Nanobody design against a plasmid stabilization protein

The target was a plasmid stabilization protein from Pseudomonadota.

Target sequence: MKLVFSREARDDFVRLRTFIAEHDAAAAERIARALVQGIGRLTRHPRLGKRVAIAPEEFAPDEIRDWLVSAYVVRYLVLGDRVVVLRIWHEKEDRP

Starting nanobody, numbered sequentially: EVQLVESGGGLVQAGGSLRLSCVASGIPLGDYLTAWYRQPPGNERDWVATIMFDKTKYADSVKGRFTVSRDNAKNTLYLQMNSLEPEDTATYYCWDGVRFIWGQGTLVTVSS

Predicted structure:
């Protein structure tokens, strides 16, 4: 399957890497590699992620999923021959 | 400010048609994932239709009557509703699946 990043996901990746690098450049590089490798698994195993809950007992369409890579949530979309990474955030962030 | 704003709701007779719009401001909708949901009076919110790139999906109750579409140049999601029935009465919500943002809703009332 092909791996595609949304504009928002690319911005998220830059934001996260920049923030970490301001405190620990070596950690920023390790985490970036771990994210790329973890996300790469989705091209062979696109259903590794969990369905996304909108509310108690209400789920988003089955094509959208969340996959935890280390401490980072990767929200992605499975469409035909593509895995589209929509967002990336740290699990401690209060984000979508 | 990031917002989704629905419009086009109103009162319509059974058998009639309405076109709902959802305009995004502060963000581009993009092609990835947007949807319509509805909440009938006194009931839970139900999924209506989804558009992901050029793929569309519909709830069984609206198949063949409703059409979802998107115009990225206008940053707008549409729901064309035909052959309306009283059971379609609800507040209709636009949803952005990239940012998990809801609009404030537009009321559709279908009378006999």
């Amino acid at each position: 399957m092909k791996l595609v990043f949304s504009r928002e996901a690319r911005d998220d990746f830059v934001r996260l890497r920049t923030f970490i690098a301001e405190h620990d450049a070596a950690a920023a590089e390790r985490i970036a590699r771990a994210l790329v490798q973890g996300i790469g698994r989705l091209t062979r195993h696109p259903r590794l992620g969990k369905r996304v809950a909108i509310a108690p007992e209400e789920f988003a369409p089955d094509e959208i999923r969340d996959w935890l890579v280390s401490a980072y949530v990767v929200r992605y979309l499975v469409l035909g021959d593509r895995v589209v990474v929509l967002r990336i955030w740290h699990e401690k962030e209060d984000r979508p | 400010e990031v917002q989704l704003v629905e419009s086009g709701g109103g009162l319509v007779q059974a058998g009639g048609s309405l076109r709902l719009s959802c305009v995004a401001s502060g963000i581009p909708l993009g092609d990835y994932l947007t949807a319509w949901y509805r909440q009938p009076p006194g009931n839970e919110r139900d999924w209506v239709a989804t558009i992901m790139f050029d793929k569309t999906k519909y709830a069984d109750s609206v198949k063949g009557r409703f059409t979802v579409s998107r115009d990225n140049a206008k940053n707008t999601l549409y729901l064309q509703m035909n052959s309306l029935e009283p059971e379609d009465t609800a507040t209709y919500y636009c949803w952005d699946g990239v940012r998990f943002i809801w609009g404030q809703g537009t009321l559709v009332t279908v009378s006999s």

All structures and outcomes here were predicted by computation, and none was measured in the lab.

Trial 1 made the change V98A in the binder's CDR3, where valine rested against target E8. The modelled interface deteriorated, and the starting design remained the running best. The variant could not be placed reliably on the target, perhaps because alanine covered too little of that glutamate's side chain.

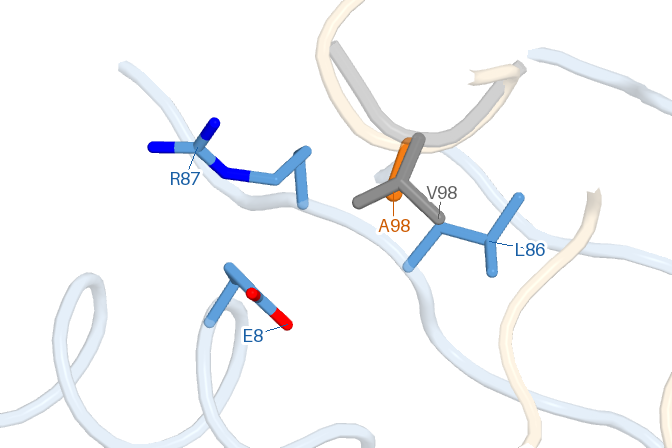
V98A near target E8, L86 and R87, with the old side chain gray, the new one orange and target residues blue. In every panel, a dashed line is a polar contact in that particular model; the text goes by what most predictions agree on, which may be fewer bonds.

Trial 2 was L33I + M52Y. In CDR1, L33 touched target I64, while M52 in CDR2 lay against target E63 and L79. The modelled interface improved, making this the running best. I33 now met target P61 and L77 as well as I64, and Y52 kept methionine's partners while hydrogen bonding to target E63. Binder F53 also reached target L77, and binder W95 reached target I64. Closer hydrophobic packing and the new hydrogen bond were both plausible causes, but neither change was tried alone.

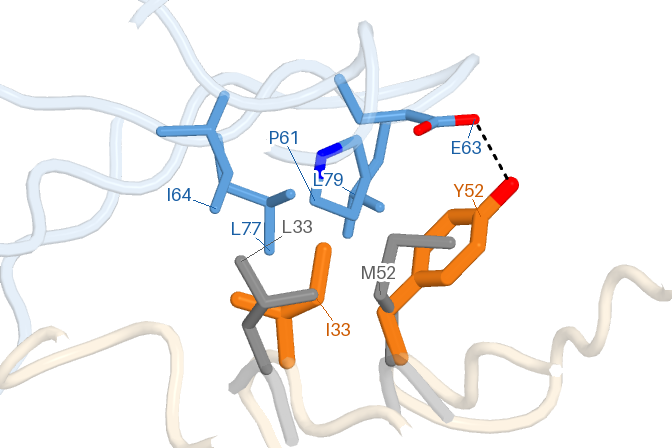
L33I + M52Y with target P61, E63, I64, L77 and L79.

Trial 3, K57Y + V98R, replaced a CDR2 lysine that formed a salt bridge with target E63 and the valine beside target E8. The modelled interface deteriorated sharply, and both changes were dropped. No dependable arrangement emerged. Losing the charge pair, putting a long arginine where a compact valine had been, or both could have been responsible.

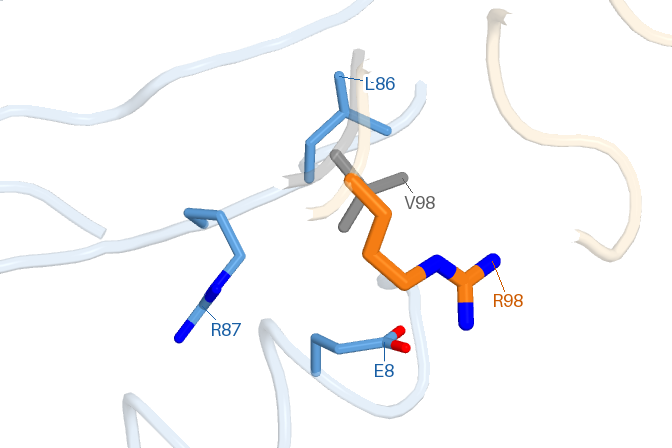
V98R laid onto the earlier design's pose, near target E8, L86 and R87.

Trial 4 introduced D31P at a CDR1 position with no lasting target contact. This improved the modelled interface and was carried forward. Proline made no steady contact either, but its neighbour Y32 gained a hydrogen bond to the backbone of target R7. Proline restricts backbone motion, so it may have held the loop in a shape that suited the tyrosine.

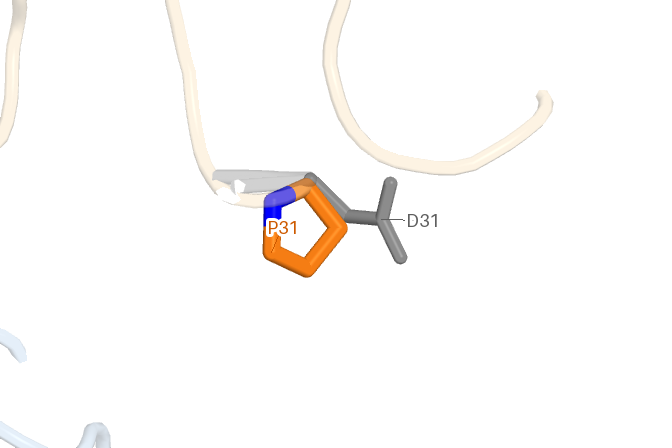
D31P, with no target residue close enough to draw.

Trial 5, Y52G, removed the CDR2 side chain that hydrogen bonded to target E63 and leaned on target L79. A large deterioration of the modelled interface followed, so Y52 stayed. The variant had no clear placement, probably because glycine offered neither a ring for packing nor a hydroxyl, and may also have loosened the loop.

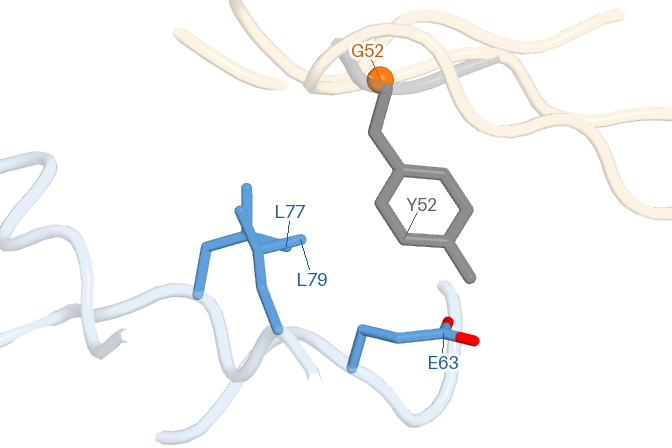
Y52G laid onto the earlier design's pose, near target E63, L77 and L79.

Trial 6 tried T50R in CDR2, where threonine only grazed target P61. The modelled interface deteriorated greatly, and threonine was retained. The new contacts could not be established. Although the acidic target E63 was nearby, there may have been too little room for arginine.

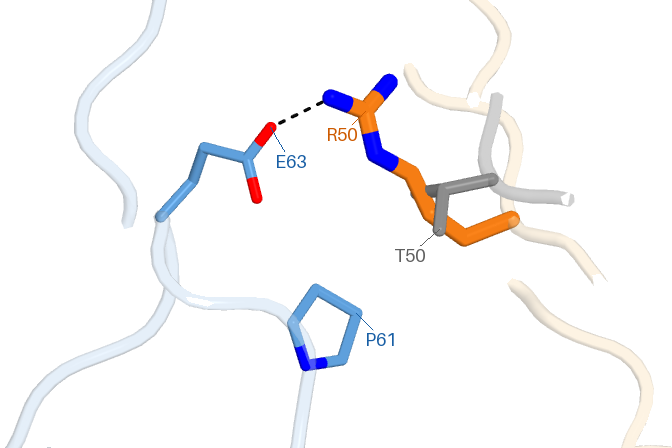
T50R beside target P61 and E63.

Trial 7 combined G97E + R99Q in CDR3. The glycine lightly brushed target I64 and L86, and the arginine formed a salt bridge with target E8. With this pair the modelled interface deteriorated badly, leaving the running best unchanged. No trustworthy complex was predicted. Glutamate may have pushed a charge against hydrophobic residues, and glutamine could not replace the salt bridge, but the effects were not separated.

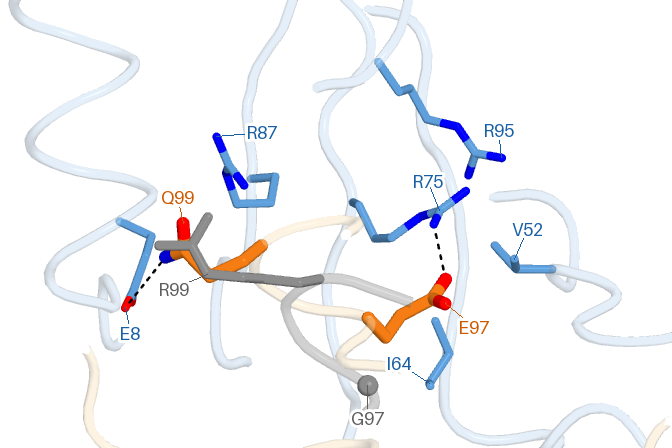
G97E + R99Q with target E8, V52, I64, R75, R87 and R95.

Trial 8 was D54E, lengthening a CDR2 aspartate that had no consistent partner on the target. The modelled interface improved, and E54 joined the running best. The glutamate had no steady contact in this model either, so the contacts did not explain the gain.

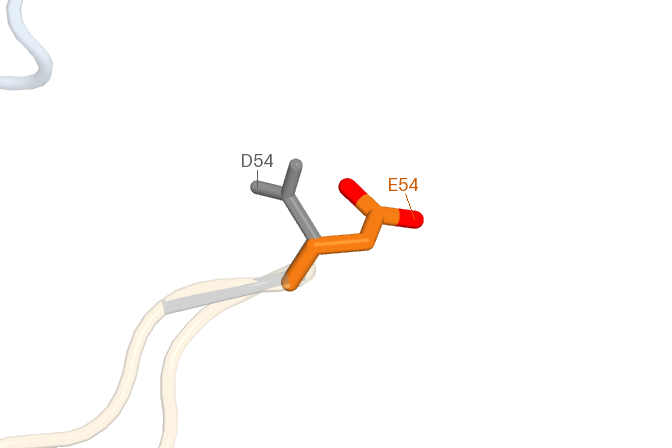
D54E, with no target residue near enough to show.

Trial 9 was P28T + F100W. In CDR1, P28 just reached target R7, while F100 in CDR3 sat among target V52, A60, I64, R75 and R95. The pair improved the modelled interface, and both were kept. T28 only skimmed target E8, whereas W100 retained phenylalanine's partners and added target I54. The larger ring may have filled the site more fully, though this trial alone could not assign credit.

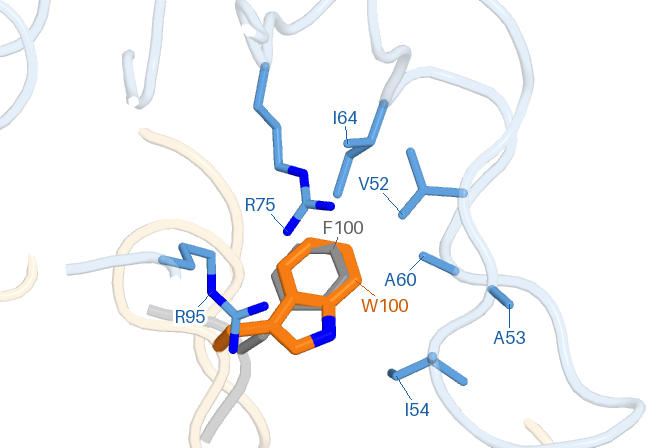
F100W among target V52, A53, I54, A60, I64, R75 and R95.

Trial 10 made I33F, at the CDR1 isoleucine nestled against target P61, I64 and L77. The modelled interface deteriorated steeply, so I33 stayed. Phenylalanine still touched target P61 and I64 but lost L77. Elsewhere, binder R45 lost its salt bridge with target E58, binder W95 left target P61, and binder W100 left target A60. Such scattered losses suggested that an oversized ring had shifted the whole nanobody.

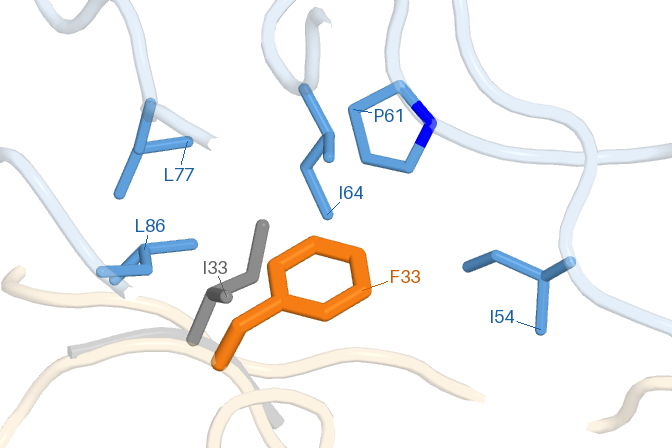
I33F with target I54, P61, I64, L77 and L86.

Trial 11 paired Y32Q + K57R. The CDR1 tyrosine lay across target S6, V84 and L86 and hydrogen bonded to the R7 backbone, while the lysine paired with target E63. The result was a much deteriorated modelled interface, and neither change was kept. Q32 traded tyrosine's contacts for a hydrogen bond to target E8, and R57 kept the salt bridge while packing against target E63. Binder F53 lost target L77, binder R45 settled against target E58, and binder E44 approached the similarly charged target E57. Lost aromatic packing seemed the likeliest cause, although it was not isolated.

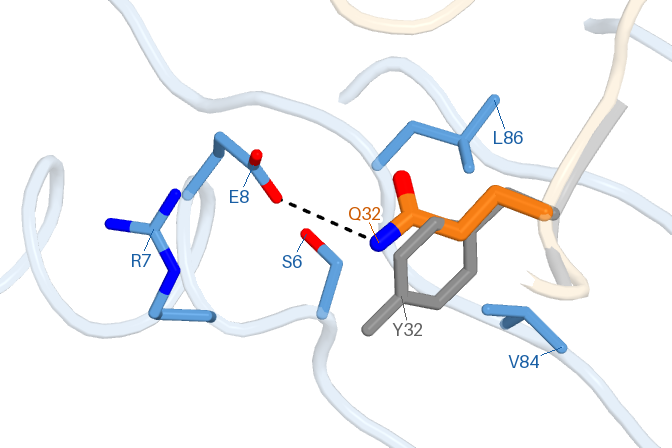
Y32Q near target S6, R7, E8, V84 and L86.

Trial 12, W100F, restored phenylalanine where tryptophan contacted target V52, I54, A60, I64, R75 and R95. The modelled interface deteriorated, and the running best kept W100. Phenylalanine reached all the same residues, so tryptophan's advantage probably lay in how fully it covered them. Because binder T28 was present in both designs, this comparison isolated a predicted benefit of tryptophan.

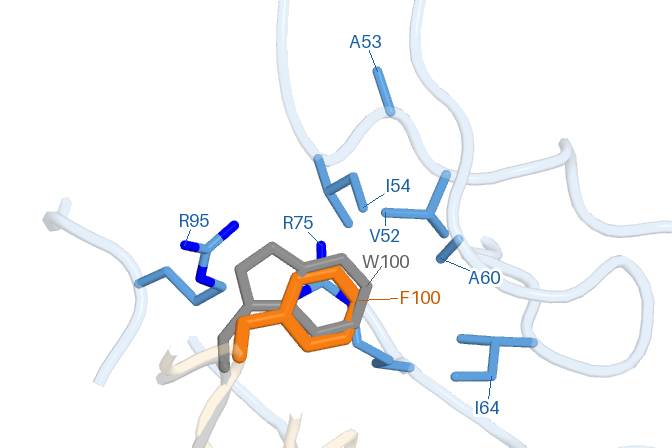
W100F among target V52, A53, I54, A60, I64, R75 and R95.

Trial 13 put I33D at the position facing target P61, I64 and L77. The modelled interface deteriorated severely, and the change was discarded. The variant found no convincing position on the target. Burying aspartate among nonpolar side chains would strip water from its charge without supplying a partner, a likely explanation.

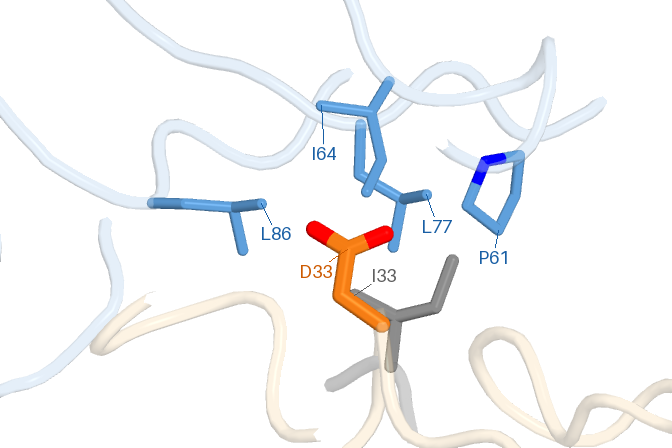
I33D laid onto the earlier design's pose, near target P61, I64, L77 and L86.

Trial 14 tried W95I in CDR3, where tryptophan spanned target I54, A60, P61 and I64. There was a major deterioration in the modelled interface, so W95 remained. The variant's placement was uncertain, presumably because isoleucine was too small to cover that broad hydrophobic surface.

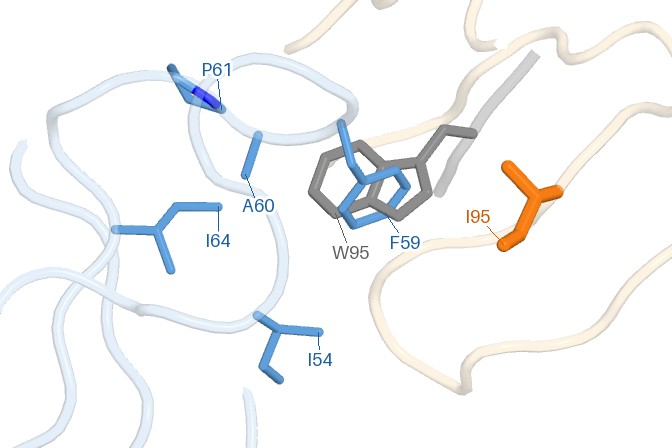
W95I with target I54, F59, A60, P61 and I64.

Trial 15 was Y32L + G97T. The tyrosine engaged target S6, V84, L86 and the R7 backbone, and the glycine made slight contact with target L86. The modelled interface deteriorated heavily, and the pair was set aside. The model gave no reliable contacts. Leucine lacks tyrosine's ring and hydroxyl, while threonine may have crowded CDR3, so either could have been at fault.

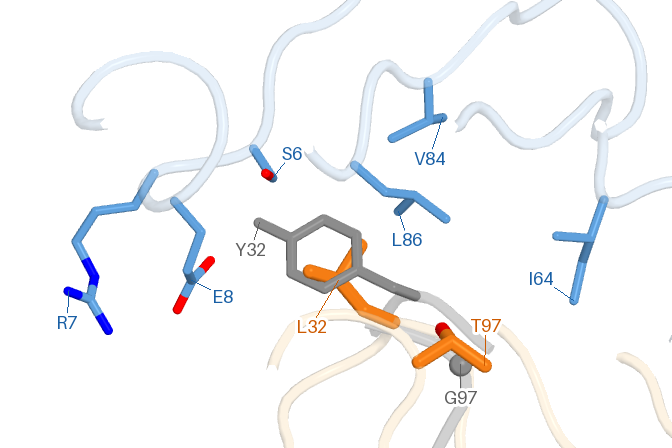
Y32L + G97T near target S6, R7, E8, I64, V84 and L86.

Trial 16, G97A + V98P, altered the CDR3 glycine at the edge of target L86 and the valine against target E8. The modelled interface deteriorated drastically, and the running best stood. No well-defined complex resulted. Both changes narrow the available backbone angles, so either might have distorted the loop.

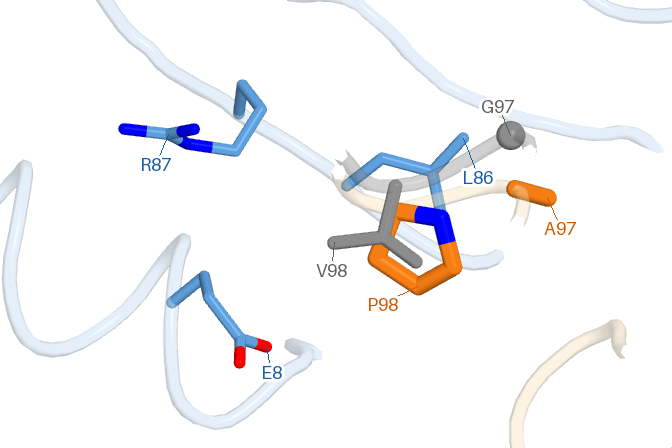
G97A + V98P beside target E8, L86 and R87.

The overall best came from trial 9 and carried P28T + D31P + L33I + M52Y + D54E + F100W. Its modelled interface was confidently predicted and greatly improved over the start. In the final model, binder E54 formed a salt bridge with target R82, a possible reason for its earlier benefit. Binder R99 no longer paired with target E8 and lay near the similarly charged target R87.

Final sequence: EVQLVESGGGLVQAGGSLRLSCVASGITLGPYITAWYRQPPGNERDWVATIYFEKTKYADSVKGRFTVSRDNAKNTLYLQMNSLEPEDTATYYCWDGVRWIWGQGTLVTVSS

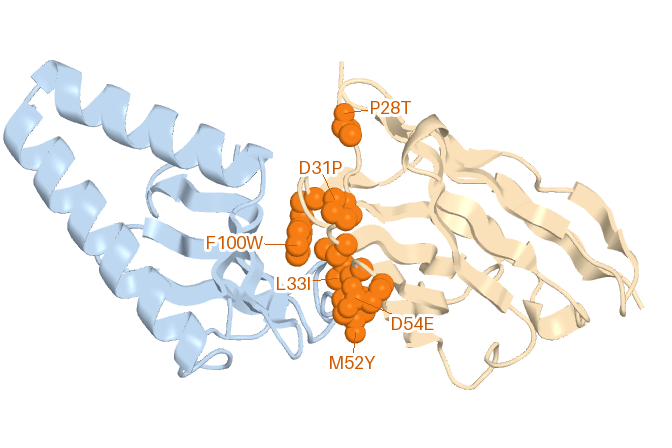
The whole final complex, with the target pale blue, the binder pale orange and side chains that differ from the start as orange spheres.

The predictions favored a binder that covered the target's hydrophobic surface with aromatic side chains: Y32 over target V84 and L86, Y52 and F53 over target L77 and L79, and W95 and W100 around target I54, A60 and I64. Binder position 33 suited a medium-sized hydrophobic residue such as isoleucine, and framework Y37 and W102 added packing against target I54. Polar contacts complemented this, with binder Y52 and K57 meeting target E63, binder R45 meeting target E58, and binder E54 meeting target R82. Proline was favored at binder position 31 despite making no steady contact.

Within the binder, the predictions disfavored smaller side chains at 52, 95, 98 and 100, phenylalanine or aspartate at 33, and arginine at 50. They also favored leaving Y32, K57 and G97 alone, though that evidence came only from paired changes.